# Stepwise edits to a minibinder against a Helcococcus HD domain-containing protein

The target was an HD domain-containing protein from Helcococcus.

Target sequence: MDIKKVEAYVKNKLEADKTGHDYQHIKRVVNNCKKIYENMSISDEDKNIIISAALVHDLIDYKLVDDIEKEKNKLIGLLEESNYKDSQIKEIIYIIENMSFSANIDGKKELSLLGKIVQDADRLDAIGAIGIARTFYYGGSKGHHMYDDLNKNQVRDLNKEEYLKGSTVIDHFYEKLLKIKDLMNTKEGLKITEERHKFMEEYLDNFYREVE

Starting binder: PKTDAERFREVYAAIKDMSYKAKARILRELIADPDVPPLLRLAYSRLLDEFEFEKDQGIEGADEVAQELADVLDS

Backbone model:
């Protein structure tokens, strides 16, 4: 497995990306994988499969890519040219196809331990200090308001139009980011999540003190 | 005649598994259509925002938001 060749391909393909799926995101997900498995009994071959899946996980995501089969064939070719065995290629493809698909029978798709590690690592990048920064960066790019003076009094009697107008950036913390801890697959991923979750709670406490 | 909620659910079911580019194109056409009722237009706009957030941030949740939007349209 020539992981350096795969890494170079991914870096080149994502170099111009300005979303939350840039090459820096990929590097952080790889580092999160390493943090998760450092205290687990994982073979060197399986570590390389985890890292490879993390490097390529956004290349065939149906939410990001218009022609999945074209991009999947390119990825298979890259892995073949990079000295991956057919069984390793099949496992990597299985991991990344099943880690991004959420609409399976009202539940999570069954993942191998390796897929669970990659999925946890990817989810970790949406929370903590990085997650806060990514959420505000996104909100700024869309012209969203950062917060609403009325949020402390979440009155249920909002009319339909008020509800449908959307969320502030701070609302995304309560609606999305603070819920990510409940999605973790591994004990080690959850441990890191608890630290990042606590940081987000501290951030919100300080944020509200400064805007009040 | 179909309710706003029934129309919304039909649109969501038809597009939910498409690429972001296809979903966005369809929703933008609906949002620009002057014959779409105002509350339904807001719901389409809110759904488009949710798909874009999911795409950019990698955080799942479009099914739950779509259900909430449909329930609000029913209420």

All structures and effects on binding described here came from computation and are plausible estimates, not measurements.

## Step 1: D17V/Q57L/V72E

In the starting binder, D17 grazed target Y62, Q57 hydrogen-bonded to target R134, and V72 lay against target K160, Y163 and L164. The predicted effect was neutral, so the start remained the template. V17 reached target I105, E72 kept the same neighbours, and L57 packed against target R134 and Y138. Nonpolar contact may have offset the lost hydrogen bonds.

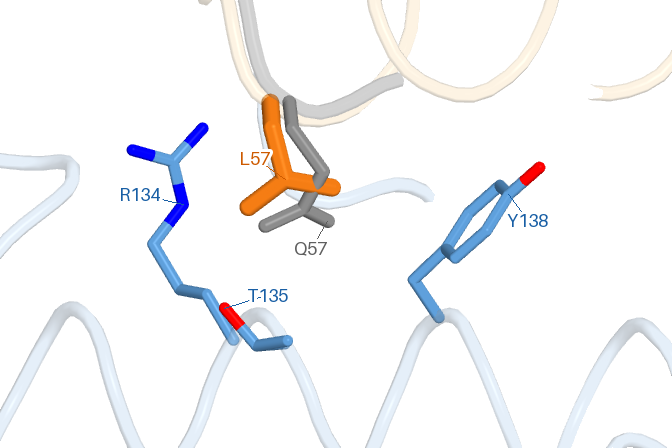
Q57L beside target R134, T135 and Y138, with the old side chain gray, the new one orange and target residues blue. The close-ups each come from a single predicted structure, whose polar contacts are dashed; the text goes by what most predictions agree on, which may be fewer bonds.

## Step 2: R46N/D49T/L73Y

R46 hydrogen-bonded to target S167, D49 brushed target Y138 and H144, and the backbone of L73 bonded to target K160. The predicted effect was strongly negative. No reliable binding mode emerged, leaving the responsible edit unknown.

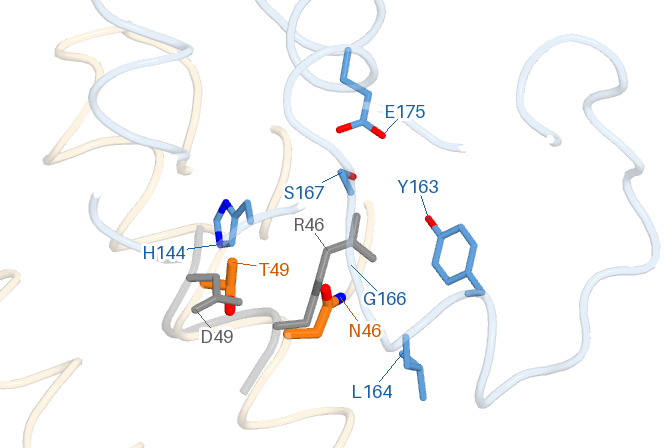
R46N/D49T overlaid on the template's pose, near target H144, S167 and E175.

## Step 3: R46Y/E50Q

On helix 3, R46 contacted target G166 and S167, while E50 formed a salt bridge with target K176. This pair had a positive predicted effect and became the template. Y46 packed against target L164 and G166 and hydrogen-bonded to K152, S167 and E175. Q50 bonded to target S167, E175 and K176. Neutral side chains that both donate and accept hydrogen bonds probably suited this patch of mixed charge, though neither edit was tested alone.

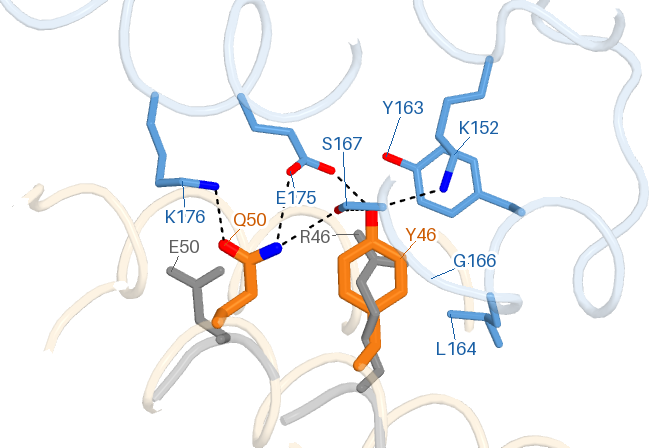
R46Y/E50Q with target K152, L164, S167, E175 and K176.

## Step 4: E54D/D63E/E68Q

E54 formed a salt bridge with target K63, D63 hydrogen-bonded to target S102, and E68 scarcely met target Y163. Together the edits were predicted to have a negative effect. The shorter D54 paired with target K176 instead, E63 found no stable partner, and Q68 stayed marginal. Binder D56 also lost its backbone bond to target G20, so the cost may have been spread over several sites.

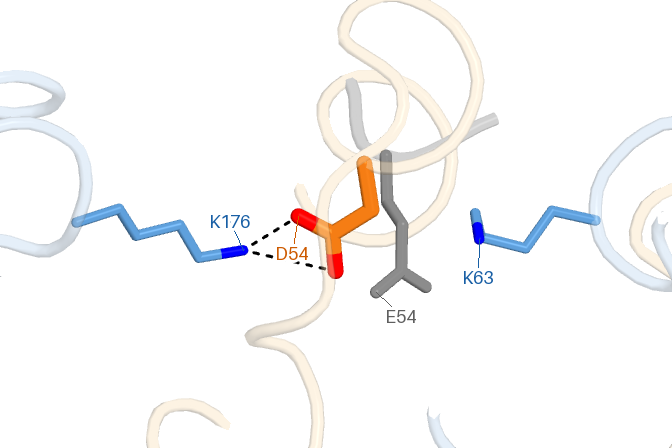
E54D with target K63 and K176.

## Step 5: L39S/V65Q

L39 rested on target K160, E161 and L164, and V65 on target E175. The effect on predicted binding was negative. Q65 retained its contact, but S39 hardly reached the target, and neighbouring binder L42 lost target E161. Serine was probably too small and polar to cover this surface.

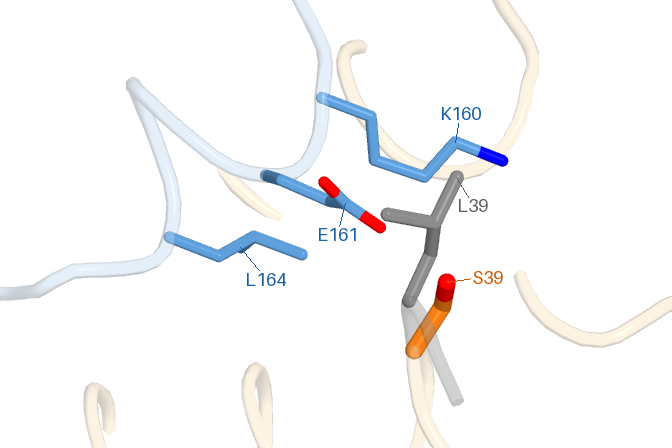
L39S beside target K160, E161 and L164.

## Step 6: D49L/S75Q

D49 made only light contact with target Y138, and the backbone of the C-terminal S75 bonded to target K160. A large negative effect was predicted. The variant could not be placed with confidence, a result that these modest contacts did not explain.

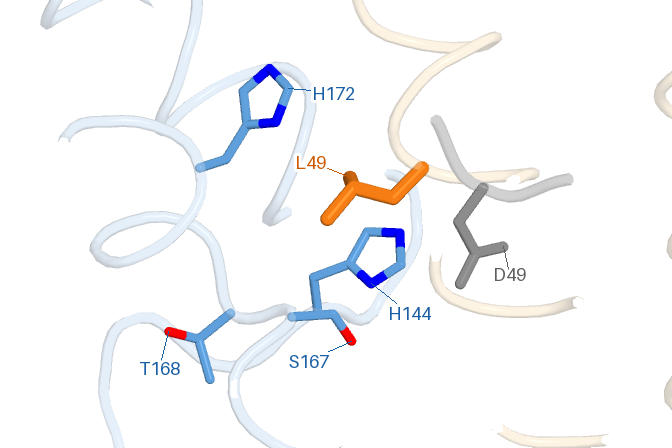
D49L near target H144, S167, T168 and H172.

## Step 7: K55D/Q57M

The backbone of K55 bonded to target H21, while Q57 bonded to target R134 and packed against Y138. The predicted effect was negligible, and the template was retained. M57 settled against target A126 and R134, and binder D49 gained hydrogen bonds to target Y138. However, D55 only skimmed target K63, and binder E54 lost its salt bridge to that lysine. Gains and losses apparently cancelled.

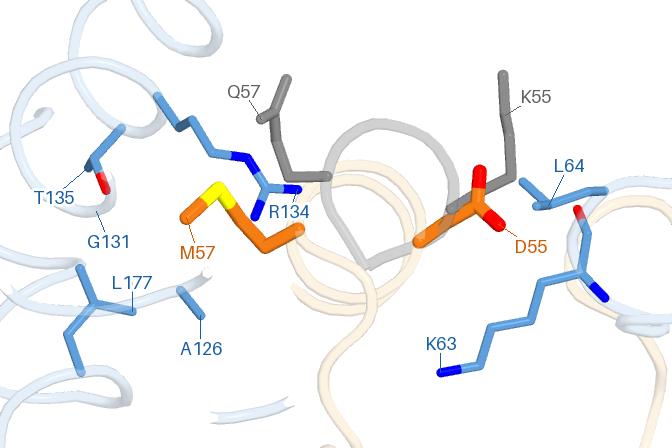
K55D/Q57M with target K63, L64, A126, G131 and R134.

## Step 8: E54W/E60L

Both glutamates formed salt bridges, E54 with target K63 and E60 with target R123. Their replacement gave a strongly negative predicted effect. The binder shifted, with W54 against target K176 and L177, and L60 against K176. Binder Y46 lost its bond to target K152, and Q50 its bonds to S167 and E175. Added hydrophobic bulk may have pulled helix 3 away from its polar partners.

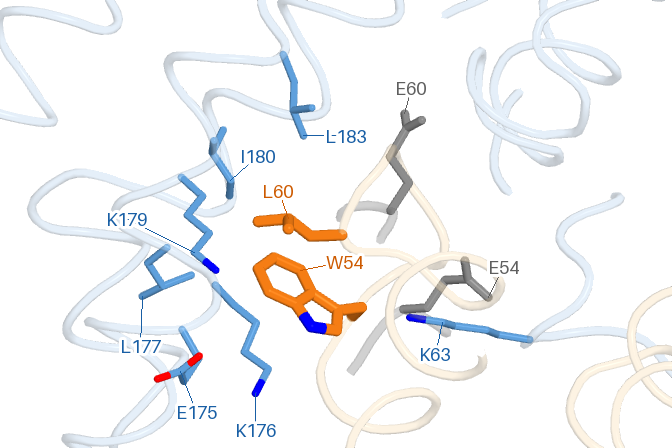
E54W/E60L near target K63, K176 and L177, with the old binder overlaid on the new pose.

## Step 9: K21M/D49G

K21, on helix 2, formed a salt bridge with target D66, and D49 lay at the edge of target Y138. The prediction showed a large negative effect, with no dependable pose. Methionine could not supply the charge pair, and glycine tends to destabilize helices, so either edit might have contributed.

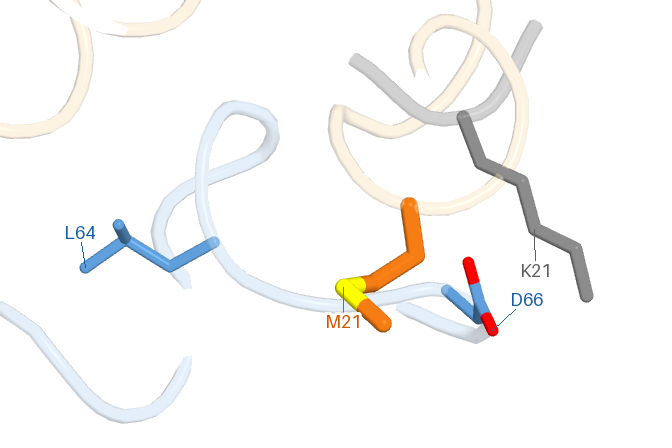
K21M beside target L64 and D66.

## Step 10: D17M/M18W/V72Y

Loop residues D17 and M18 both grazed target Y62, while V72 packed against target K160, Y163 and L164. The predicted effect proved strongly negative. The complex had no well-defined arrangement. Crowding by the larger side chains was possible, but no contacts were available to confirm it.

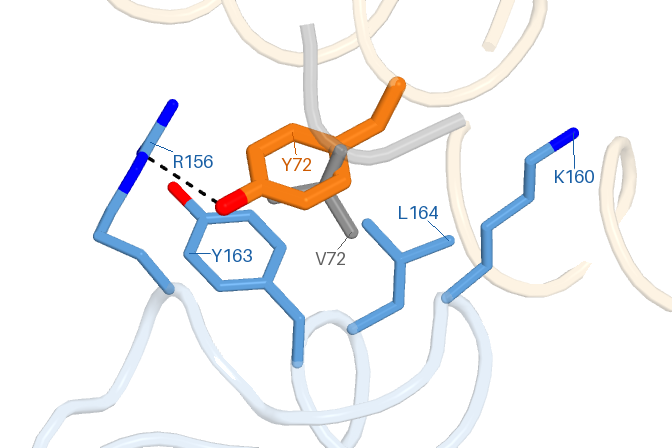
V72Y near target R156, K160, Y163 and L164.

## Step 11: Q50R/E60W/V65N

Q50 bonded to target S167, E175 and K176, E60 paired with target R123, and V65 touched target E175. Here the predicted effect was negative by a wide margin. New contacts did form: R50 made a salt bridge with target E175, W60 packed against target F101, R123 and L183, and N65 bonded to target K176. Elsewhere, binder K21 lost its salt bridge to target D66 and binder L39 left target L164. The local gains probably came at the expense of the overall fit.

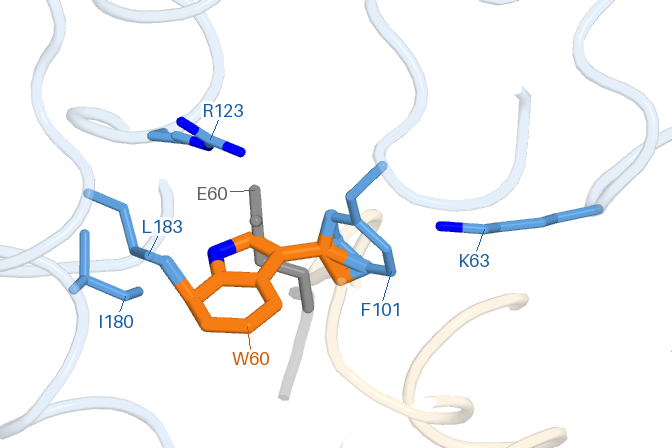
E60W with target F101, R123 and L183.

## Step 12: F53L/L73M

F53 sat among target T135, Y138, H172 and K176, and the backbone of L73 bonded to target K160. These edits were strongly negative in their predicted effect. No credible pose was obtained. Leucine may have filled the aromatic-lined site less well than a flat ring, although L73M could not be excluded as the cause.

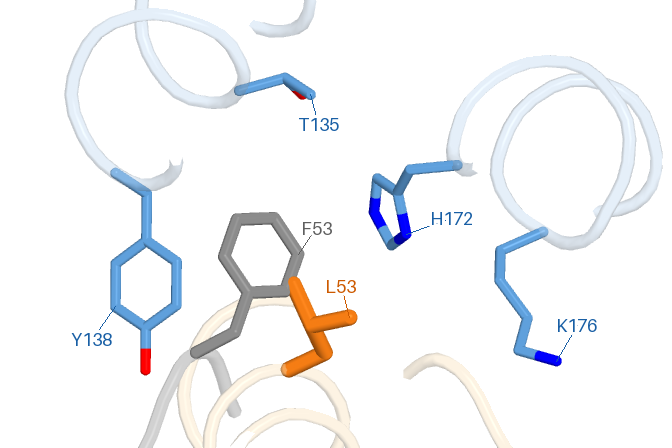
F53L among target T135, Y138, H172 and K176.

## Step 13: E54G/Q57M

E54 paired with target K63, and Q57 contacted target R134 and Y138. A positive effect was predicted, and both edits entered the template. M57 packed against target A126, G131 and R134, while G54 barely met target K176. Binder Y20 now reached target K63, and binder D49 bonded to target Y138. Q57M had been neutral alongside K55D, so methionine packing was unlikely to be the whole explanation. Removing the side chain at 54 may have let the helix seat better.

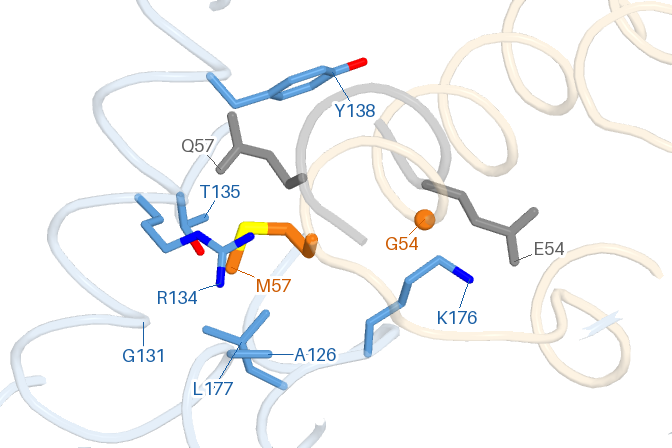
E54G/Q57M with target A126, G131, R134 and K176.

## Step 14: Y46W/F53L/E60Q

Y46 bonded to target K152, S167 and E175, F53 filled the site by target Y138 and H172, and E60 only brushed target F101. The predicted effect was heavily negative, and the binder's placement became uncertain. Tryptophan lacked the tyrosine hydroxyl, and F53L again removed a closely packed ring, so two anchors may have been weakened at once.

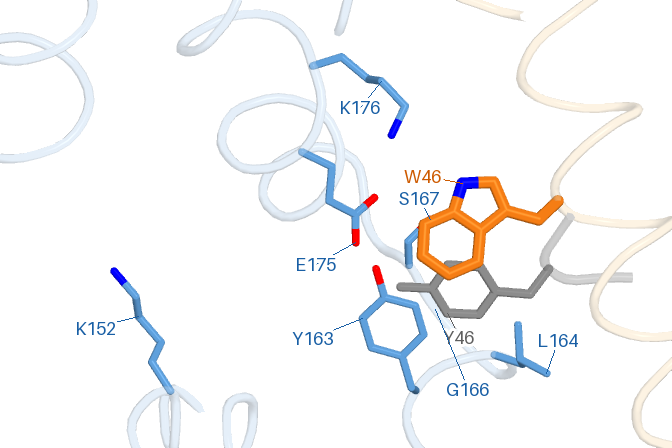
Y46W near target K152, L164, S167 and E175.

## Step 15: L39W/E64L

L39 covered target K160, E161 and L164, and E64, on helix 4, formed a salt bridge with target K179. This combination had a large negative predicted effect. W39 kept target K160 and E161 but lost L164, and L64 of the binder made no lasting contact. A poorly fitting ring and the missing charge pair were both plausible causes.

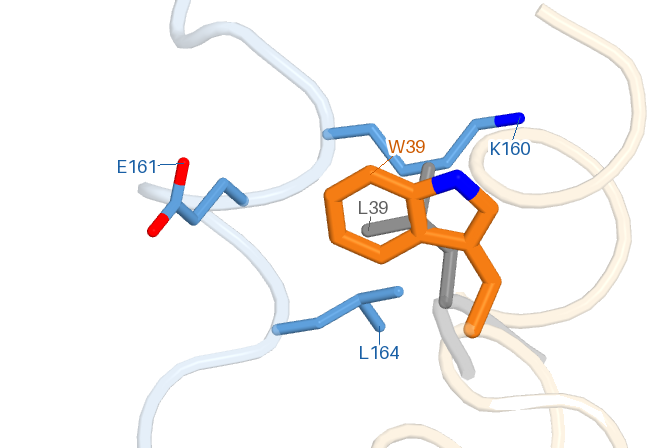
L39W beside target K160, E161 and L164.

## Step 16: P1M/K55D/E64D

P1 had no stable target contact, K55 lightly touched target K63 and L64, and E64 paired with target K179. The predicted effect was positive, and the variant became the template. M1 remained free and D64 preserved the salt bridge. The backbone of D55 bonded to target H21, and binder D56 gained a bond to the backbone of target G20. A closer fit to this target loop may have helped, but K55D had not produced these bonds in step 7, so any benefit seemed to depend on context.

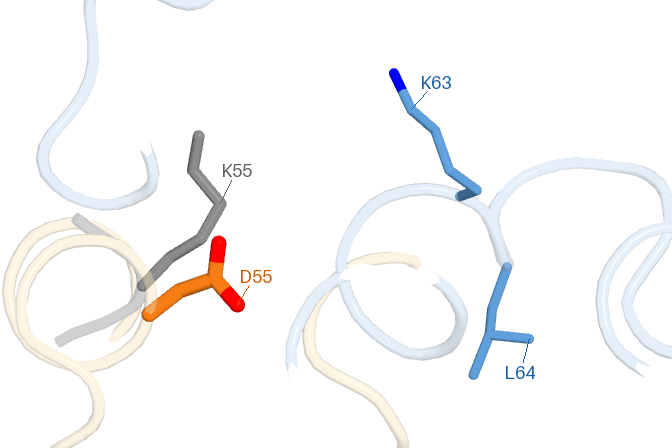
K55D near target K63 and L64.

## Step 17: E52M/D56H

E52 formed a salt bridge with target K142, D56 bonded to target G20 and R134, and both packed against target Y138. A strongly negative effect was predicted. M52 kept only target Y138, while H56 contacted target R134 and Y138 but lost G20. The carboxylates probably supplied polar interactions that the replacements could not match.

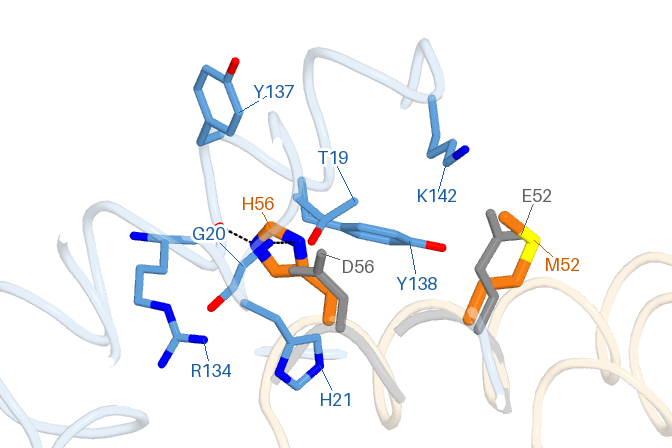
E52M/D56H with target G20, R134, Y138 and K142.

## Final design and target preferences

The best design came from step 16 and carried P1M/R46Y/E50Q/E54G/K55D/Q57M/E64D. It had a confidently modelled interface, and its predicted binding was far better than that of the start.

Final binder: MKTDAERFREVYAAIKDMSYKAKARILRELIADPDVPPLLRLAYSYLLDQFEFGDDMGIEGADDVAQELADVLDS

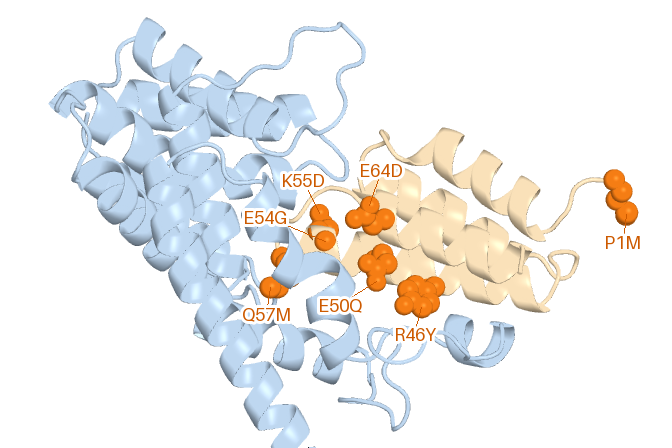
The final complex, with the target pale blue, the binder pale orange and side chains that differ from the start as orange spheres.

Because edits were always grouped, preferences at single positions remained inferences. The predictions favored an interface centred on binder helix 3. Its hydrogen bonds came from Y46 and Q50, facing target S167 and E175, and from D49, facing target Y138, H144 and H172. Every variant that replaced D49 lost a reliable pose. The favored packing residues were an aromatic F53 by target Y138 and H172, a flexible M57 and an aliphatic I59 by target A126, and medium-sized hydrophobes at 39, 42 and 72 around target L164. Glycine was favored at 54, in combination with M57.

Around this core, the predictions favored complementary charges: binder K21 for target D66, binder E52 for target K142, and an acid at binder position 64 for target K179, along with binder D56 for the backbone of target G20. They argued against removing these groups, shrinking L39 or F53, or introducing bulky aromatics at 39, 54, 60 or 72. Every variant with an added tryptophan had much poorer predicted binding, even when the ring found new contacts.